# Side-chain replacements at an antibody interface with a PA domain-containing protein

A surface made of short strands and loops poses a mixed chemical problem: a binder must cover scattered nonpolar groups while supplying partners for the charges and backbone atoms that it removes from water. The site considered here, on a PA domain-containing protein from Actinomycetota, combined aliphatic side chains, glycines and a lysine with an acidic C-terminal loop containing tryptophan and proline. The binder was an antibody Fv.

Target sequence: MASQALVGKVGTVITAIRGGERAGEVRLMLGGMAHYYLAYAATAIAAGAQILVINNRGARQIDVEPWPVEEGS

Starting Fv: VH: EVQLVQSGAEVKKPGSSVKVSCKASGGLFGFRFISWVRQAPGQGLEWMGAIIPKYNIINYAQKFQGRVTITADESTSTAYMELSSLRSEDTAVYYCARSYVGDSGLGYWGQGTLVTVSS VL: NFMLTQPHSVSESPGKTVTISCTRSSGSIGSDPVQWYQQRPGSAPTTVIYENNKRPSGVPDRFSGSIDSSSNSASLTISGLKTEDEADYYCQSSNYLTNYLIFGGGTKLTVL

Backbone model:
């Protein structure tokens, strides 16, 4: 069973996520170390954007959603 | 701007339950952690759990597992924390707080809700 | 889970600099970002430092944060102390394996 401790982590898109089953790549900082995952989302997400992990598929594959920036910060 | 407004103080008897509300304004309610943190009189801060409302992602501190239920209603931008089987040591100020830019910290705090448990 | 240990109290005169420590009992201080909260008597906490050393909008630059791997600790430094800085200060980190938030015991700052 894939660890669900990744659900709720915020990370950064490194290679743009294309949407559907066309993965991009995200970086999660876990324990102070960079970890890289193949990432899937319903819609495209650009490199540099923040994401929220919503599911761990296992085998270093995750489902993500946008983590929107705070407007007017 | 982000504001979190909590329901008013409550006096409860041992064995009962309390449900505290936390209404958010200023956006991103569904897309951020809302945490619940309590503080007993003269004591420090204690994390109870958190929710991301849009995805119903919920984490509970093990100490409160089985007694706490955290929920949210996106239509009213309101998070709830219900604590059951109340004991006198549950007397505390209960805060809701929203994450800021990441997943590990809190940026915006509600005003607090005093819950007094006494016979 | 690990513990975050803070001194019970610190004091310093107006205009001076104070440093409040926050020592992590197991695992590296660098593993999980550290936040600092200020709580004045009768008030809700407010965030003064997030992600080790960053300030939210509106927090004066006399508040700074740092971490030190050799002592396995975080520090909140407040320069140019003002009487309004008199408050309780809490450090907080997280456990990335459990997703729990962990608070230090708090430090009462007195400005004499």
């Amino acid at each position: 069973m894939a660890s669900q401790a990744l659900v709720g982590k915020v990370g950064t898109v490194i290679t743009a996520i294309r949407g559907g089953e066309r993965a991009g790549e995200v970086r999660l900082m876990l324990g102070g170390m960079a970890h890289y995952y193949l990432a899937y989302a319903a819609t495209a997400i650009a490199a540099g954007a923040q994401i929220l992990v919503i599911n761990n598929r296992g085998a270093r594959q995750i489902d993500v959603e946008p983590w929107p920036v705070e407007e007017g910060s | 701007e982000v504001q979190l407004v909590q329901s008013g103080a409550e006096v409860k008897k041992p064995g009962s339950s309390v449900k505290v509300s936390c209404k958010a304004s200023g956006g991103l309610f569904g897309f951020r952690f809302i945490s619940w943190v309590r503080q007993a009189p003269g004591q420090g801060l204690e994390w109870m759990g958190a929710i991301i409302p849009k995805y119903n992602i919920i984490n509970y501190a093990q100490k409160f597992q089985g007694r706490v239920t955290i929920t949210a209603d996106e239509s009213t931008s309101t998070a709830y924390m219900e604590l059951s089987s109340l004991r006198s040591e549950d007397t505390a100020v209960y805060y809701c707080a929203r994450s800021y830019v990441g997943d590990s910290g809190l940026g915006y705090w509600g005003q607090g809700t005093l819950v007094t448990v006494s016979s | 889970n690990f513990m975050l240990t803070q001194p019970h109290s610190v004091s310093e005169s107006p205009g001076k600099t104070v440093t409040i420590s926050c020592t992590r009992s197991s695992g590296s201080i660098g593993s999980d970002p550290v936040q600092w909260y200020q709580q004045r008597p009768g008030s809700a906490p407010t965030t003064v430092i997030y992600e080790n050393n960053k300030r939210p909008s509106g927090v004066p630059d006399r508040f700074s944060g740092s971490i030190d791997s050799s002592s396995n600790s975080a520090s909140l430094t407040i320069s140019g102390l003002k009487t309004e800085d008199e408050a309780d200060y809490y450090c907080q980190s997280s456990n990335y394996l459990t997703n729990y938030l962990i608070f230090g015991g708090g430090t009462k700052l007195t400005v004499l």

All structures and outcomes below were computed rather than measured, and real binding may differ. Each design was made from, and compared with, the incumbent, meaning the best design up to that point. Antibody residues are labelled VH or VL and numbered sequentially along each chain; residues without a chain label belong to the target.

## The base of CDR-H3

The first replacement, VH S99D, was predicted to weaken binding. VH S99 had only grazed target W67, and the aspartate found no stable partner. Although the VH L28 backbone gained a hydrogen bond to E70, VH D103 lost its packing against K9 and its hydrogen bond to the V10 backbone. The added charge may therefore have disturbed CDR-H3 further along the loop.

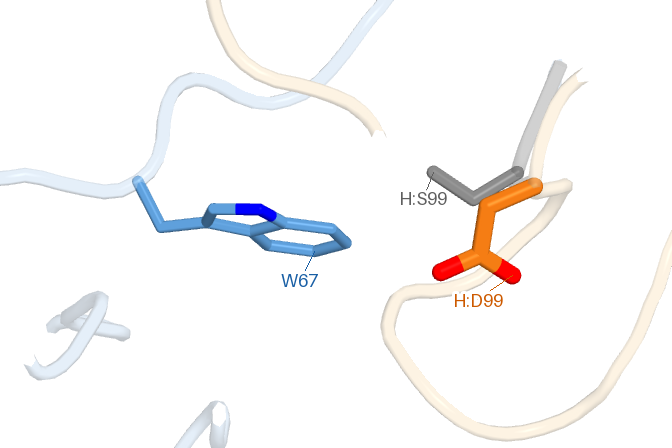
VH S99D near target W67, with the old side chain in gray, the new one in orange and the target in blue. Throughout, dashed lines are the polar contacts of just the one model drawn; some don't hold up in repeat predictions, and the text doesn't count them.

With VH R98H, predicted binding became much weaker. The arginine had formed a salt bridge with target E70, and without it the Fv could not be placed reliably on the target. Histidine is shorter and mostly uncharged at neutral pH, which plausibly made it a poor partner for the glutamate in this background.

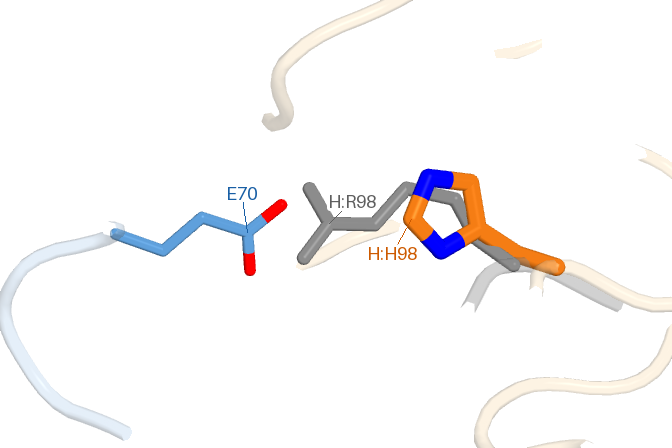
VH R98H and target E70.

## The light-chain loops and CDR-H1

The VL S31L design was expected to bind more weakly. In CDR-L1, the serine had rested against target G31 and hydrogen-bonded to its backbone. Leucine preserved the packing and a backbone-to-backbone hydrogen bond with G32, but the bond to G31 disappeared. Extra nonpolar bulk apparently did not make up for the small polar group.

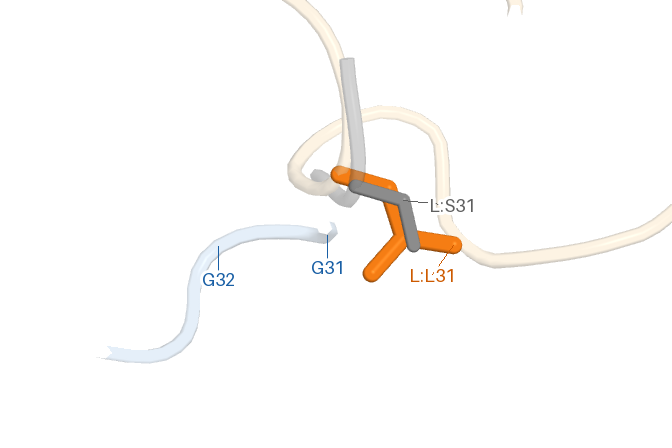
VL S31L beside target G31 and G32.

VH R32H, in CDR-H1, also weakened predicted binding. Histidine still lay against target W67 but lacked the arginine's hydrogen bond to the P68 backbone, probably for want of reach. Elsewhere, VH D103 exchanged its hydrogen bond to V10 for a salt bridge with K9, and the VH L28 backbone bonded to E70. These gains evidently did not compensate.

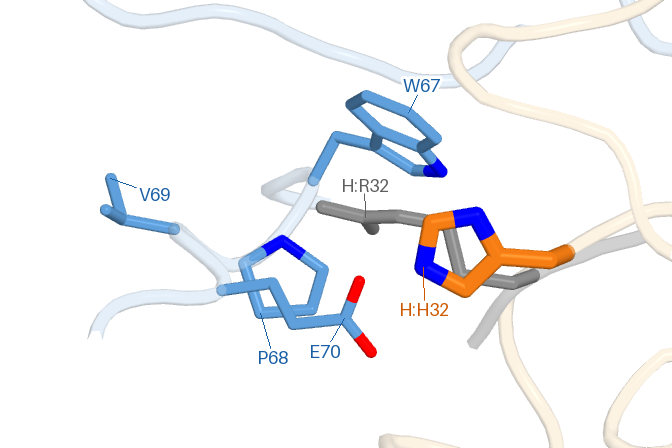
VH R32H with target W67, P68, V69 and E70.

For VL Y96A, the prediction was much weaker binding. The backbone of this CDR-L3 residue kept its hydrogen bond to target K9, but alanine could not cover L30 and G31 as the tyrosine had. This suggested that the ring's packing was a major contribution. The starting Fv remained the incumbent.

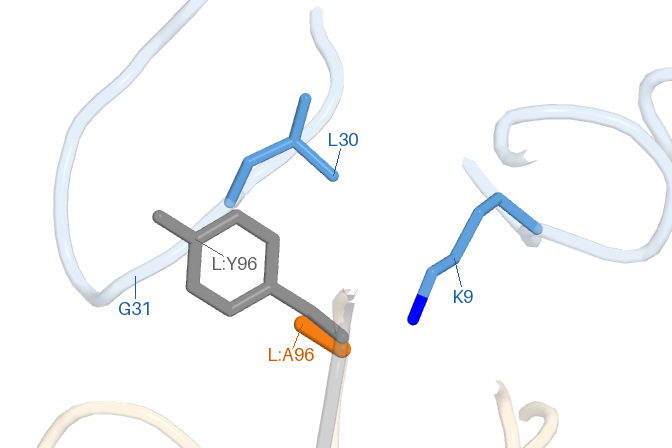
VL Y96A with target K9, L30 and G31.

## The heavy-chain loops and the target's charged residues

A design combining VH F31I and VH D103E was predicted to bind more tightly. Isoleucine retained the phenylalanine's contact with target P68. The longer glutamate still lay against K9 and V10, though without the aspartate's hydrogen bond to the V10 backbone. In CDR-H2, VH K54 gained a salt bridge to E65, and VH Y55 gained a hydrogen bond to E65 while losing contact with L52.

The benefit may have come indirectly, through better pairing with E65, and could not be assigned to either replacement alone. Both were carried forward in the new incumbent.

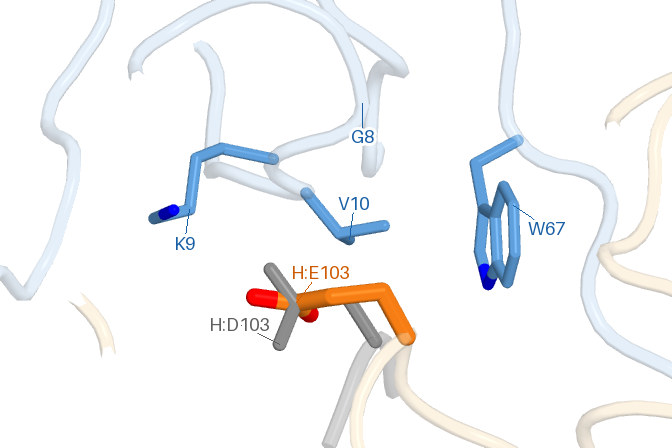
VH D103E with target G8, K9, V10 and W67.

VH R98H together with VH G102V left predicted binding about unchanged. The pose shifted: the histidine only brushed target E71, and the valine lost the glycine's marginal contact with W67. The salt bridge from VH R98 to E70 was gone, as was one that VH R32 made in the incumbent. VH L28 moved from E70 to E71, adding a backbone hydrogen bond, and VH I31 replaced VH R32 against W67.

This alternative arrangement may explain why histidine was tolerated here, but both the accompanying replacement and the background differed from the earlier VH R98H design. Neither replacement was kept.

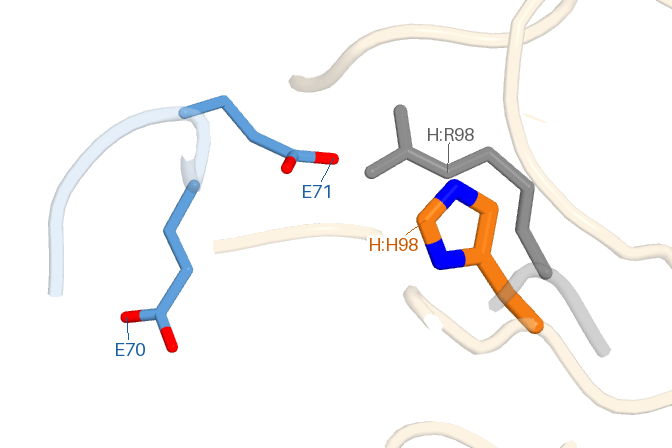
VH R98H with target E70 and E71.

Modelled binding was much weaker with VH R98W, and no dependable arrangement of the complex emerged. Tryptophan could not reproduce the salt bridge to target E70, and its rigid ring may have fitted poorly at the base of CDR-H3. Size alone was apparently no substitute for arginine.

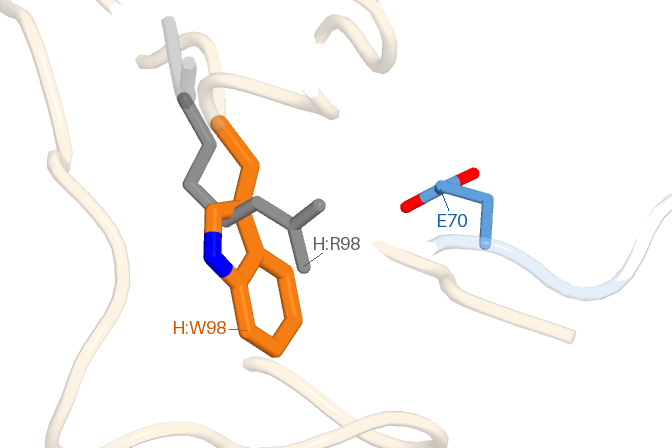
VH R98W and target E70.

The pair VH K54S and VH V101I was predicted to bind more weakly. Serine gave up the lysine's salt bridge to target E65, and neighbouring VH Y55 lost its hydrogen bond to that glutamate while returning to L52. Isoleucine kept the valine's backbone hydrogen bond to W67, but VH L28 lost contact with P68. Poorer pairing with E65 was a plausible cause, although the replacements were not tested separately.

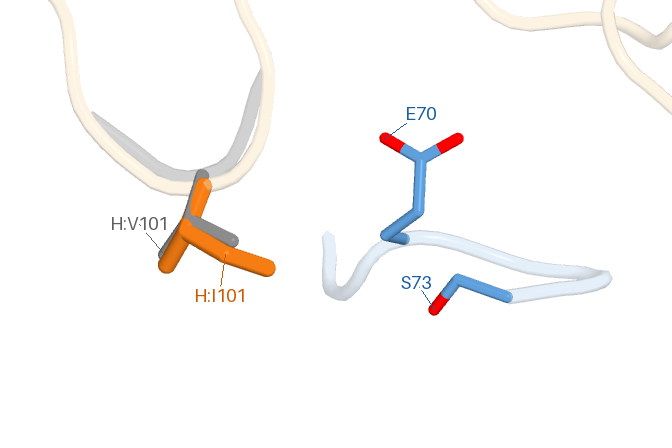
VH V101I with target E70 and S73.

Combining VH R32E with VL S31G gave much weaker predicted binding, and the placement of the Fv became uncertain. In the incumbent, VH R32 had lain against target W67, hydrogen-bonded to the P68 backbone and paired with E70, while VL S31 had contacted G31 and G32. Charge reversal beside E70 probably introduced repulsion, but a more flexible CDR-L1 could also have contributed.

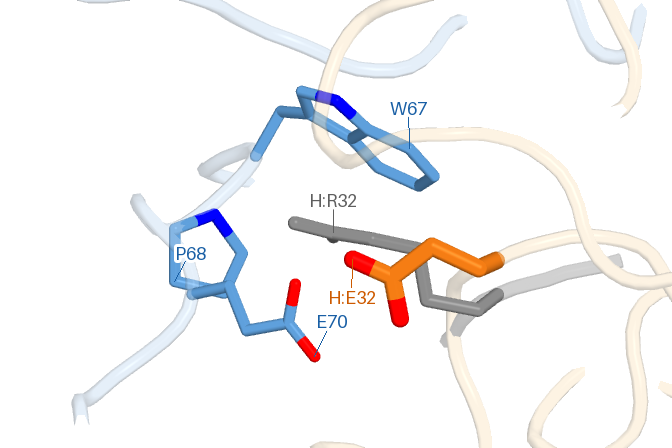
VH R32E with target W67, P68 and E70.

## The tips of CDR-L3 and CDR-H3

VL L97F was computed to bind more weakly. Leucine and phenylalanine each made only glancing contact with target A5, so the aromatic ring brought no evident new packing. The contacts did not explain the decline.

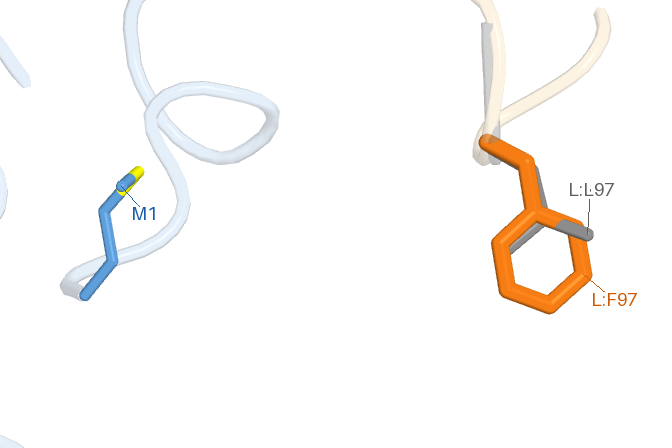
VL L97F near target M1.

With VH G102I, expected binding stayed about the same. The glycine had scarcely reached target W67, and the isoleucine made no lasting contact. VH I31, VH F33 and VH I52 closed against W67, whereas VH R32 left it, VH L28 left P68, and VH K54 lost its salt bridge to E65. Gains and losses seemed to cancel, and the incumbent was retained.

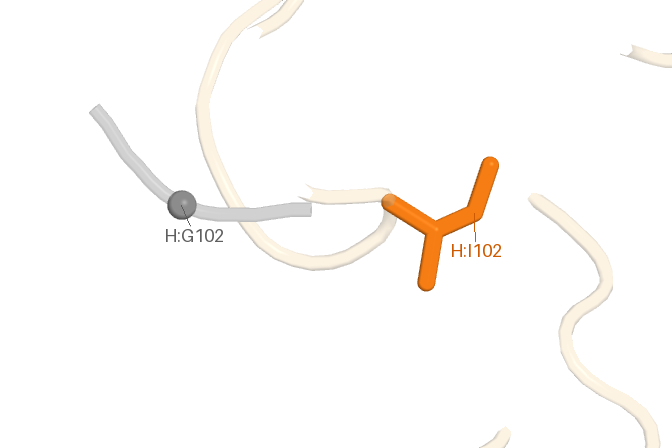
VH G102I, with the old binder laid onto the new pose and no target residue close enough to be drawn.

## The heavy chain against the target strands and C-terminal loop

Tighter binding was predicted for VH F33Y combined with VH I52V. The tyrosine preserved the phenylalanine's packing against target G8 and added a hydrogen bond to its backbone. Glycine leaves its main chain accessible, which may suit a flat ring tipped with a hydroxyl. The smaller valine largely withdrew from L52, which VH Y55 now covered.

VH I57 also reached G8 and VL Y96 reached M1, while the salt bridges from VH R32 to E70 and from VH K54 to E65 were lost. The new hydrogen bond and repacking presumably outweighed these losses, though neither replacement was isolated. Both entered the incumbent.

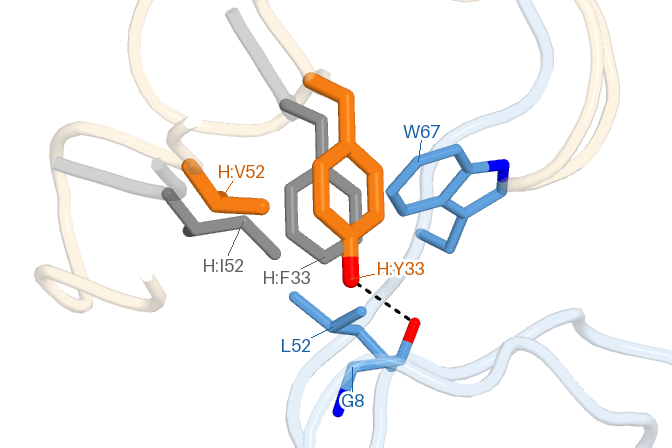
VH F33Y and VH I52V with target G8, L52 and W67.

The design carrying VH Y100E and VH E103T was predicted to bind much more weakly. VH Y100 had lightly touched target E70 and S73, and its replacement put a negative charge near E70. Threonine gave up the glutamate's packing against K9 and V10 and merely skimmed G8. Between these positions, VH V101 lost its backbone hydrogen bond to W67. Repulsion and lost packing may both have loosened CDR-H3.

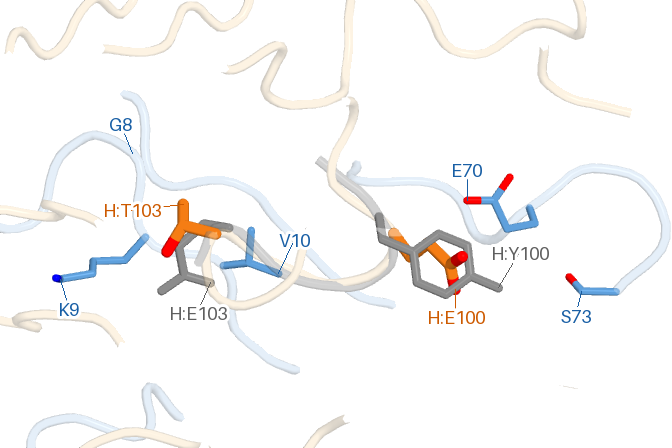
VH Y100E and VH E103T with target G8, K9, V10, E70 and S73.

VH Y33Q with VH Y100K likewise made modelled binding much weaker, leaving no trustworthy pose to inspect. Glutamine removed the ring that had covered target G8 and held a hydroxyl against its backbone. Lysine might have complemented nearby E70, but any such benefit was insufficient. Loss of either tyrosine, or both, could have been responsible.

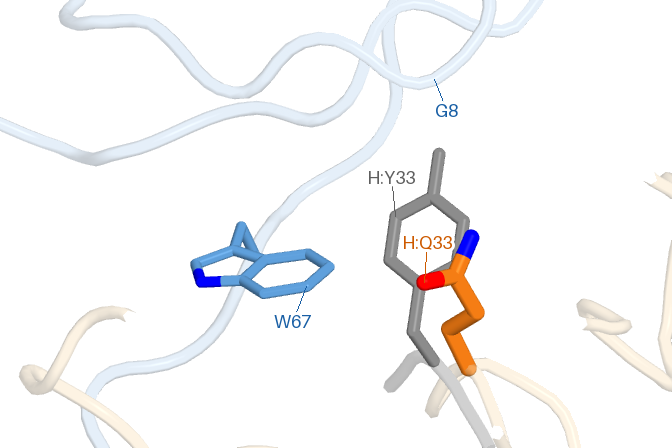
VH Y33Q with target G8 and W67, the variant laid onto the earlier design's pose.

The single replacement VH V101N was predicted to tighten binding. Asparagine kept the backbone hydrogen bond to target W67, and added packing against V69 and a hydrogen bond to the E70 backbone. Around it, VH R32 regained its salt bridge to E70, and VH Y33 and VH V52 met W67. An amide side chain can pair with exposed main chain as valine and isoleucine cannot, and it probably helped to seat the target's C-terminal loop. The replacement was kept.

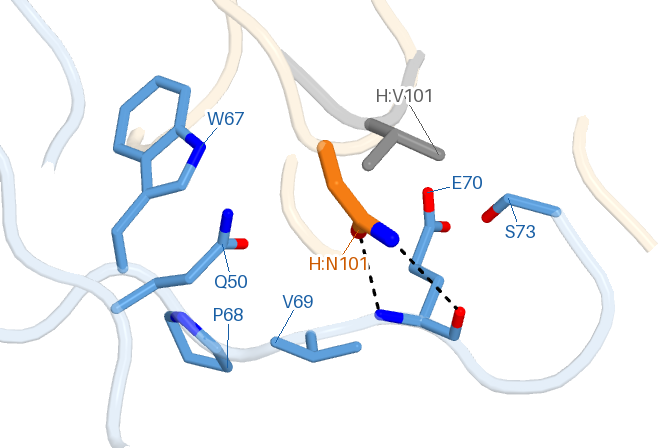
VH V101N with target Q50, W67, P68, V69, E70 and S73.

## The whole interface

The best design overall carried VH F31I, VH F33Y, VH I52V, VH V101N and VH D103E, with VL unchanged. It was predicted to bind much more tightly than the starting Fv, and its interface was modelled with confidence.

Final Fv: VH: EVQLVQSGAEVKKPGSSVKVSCKASGGLFGIRYISWVRQAPGQGLEWMGAIVPKYNIINYAQKFQGRVTITADESTSTAYMELSSLRSEDTAVYYCARSYNGESGLGYWGQGTLVTVSS VL: NFMLTQPHSVSESPGKTVTISCTRSSGSIGSDPVQWYQQRPGSAPTTVIYENNKRPSGVPDRFSGSIDSSSNSASLTISGLKTEDEADYYCQSSNYLTNYLIFGGGTKLTVL

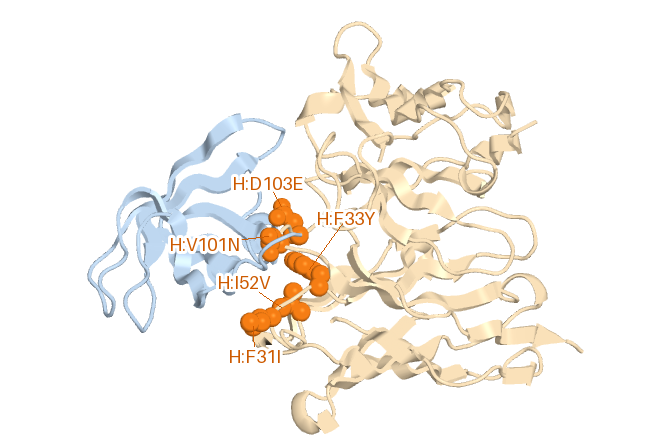
The final complex, with the target in pale blue, the Fv in pale orange and side chains that differ from the start as orange spheres.

Along the target's C-terminal loop, the predictions favored positive charge and hydrogen-bonding side chains: VH R32 and VH R98 for the E70 carboxylate, and VH N101 for the exposed backbone. Near the glycines, they favored aromatic rings, with VH Y33 over G8 and VL Y96 over L30 and G31, alongside the small polar VL S31. VH E103 lay along K9 and V10 and, in the final complex, hydrogen-bonded to the V10 backbone. VH I31, VH V52 and VH Y55 supplied nonpolar cover for P68, W67, L52 and I54. Of the retained replacements, only VH V101N was tested alone.

The predictions disfavored removing either arginine, although histidine at VH 98 was tolerated in one shifted pose. Designs that introduced acids at VH 32, VH 99 or VH 100, or that removed interface tyrosines, were also expected to bind more weakly. Added bulk at VL 31, VL 97 or VH 102 brought no predicted gain. Overall, the favored binder kept its aromatic cover and its positive charges while adding polar groups that could reach the target's backbone.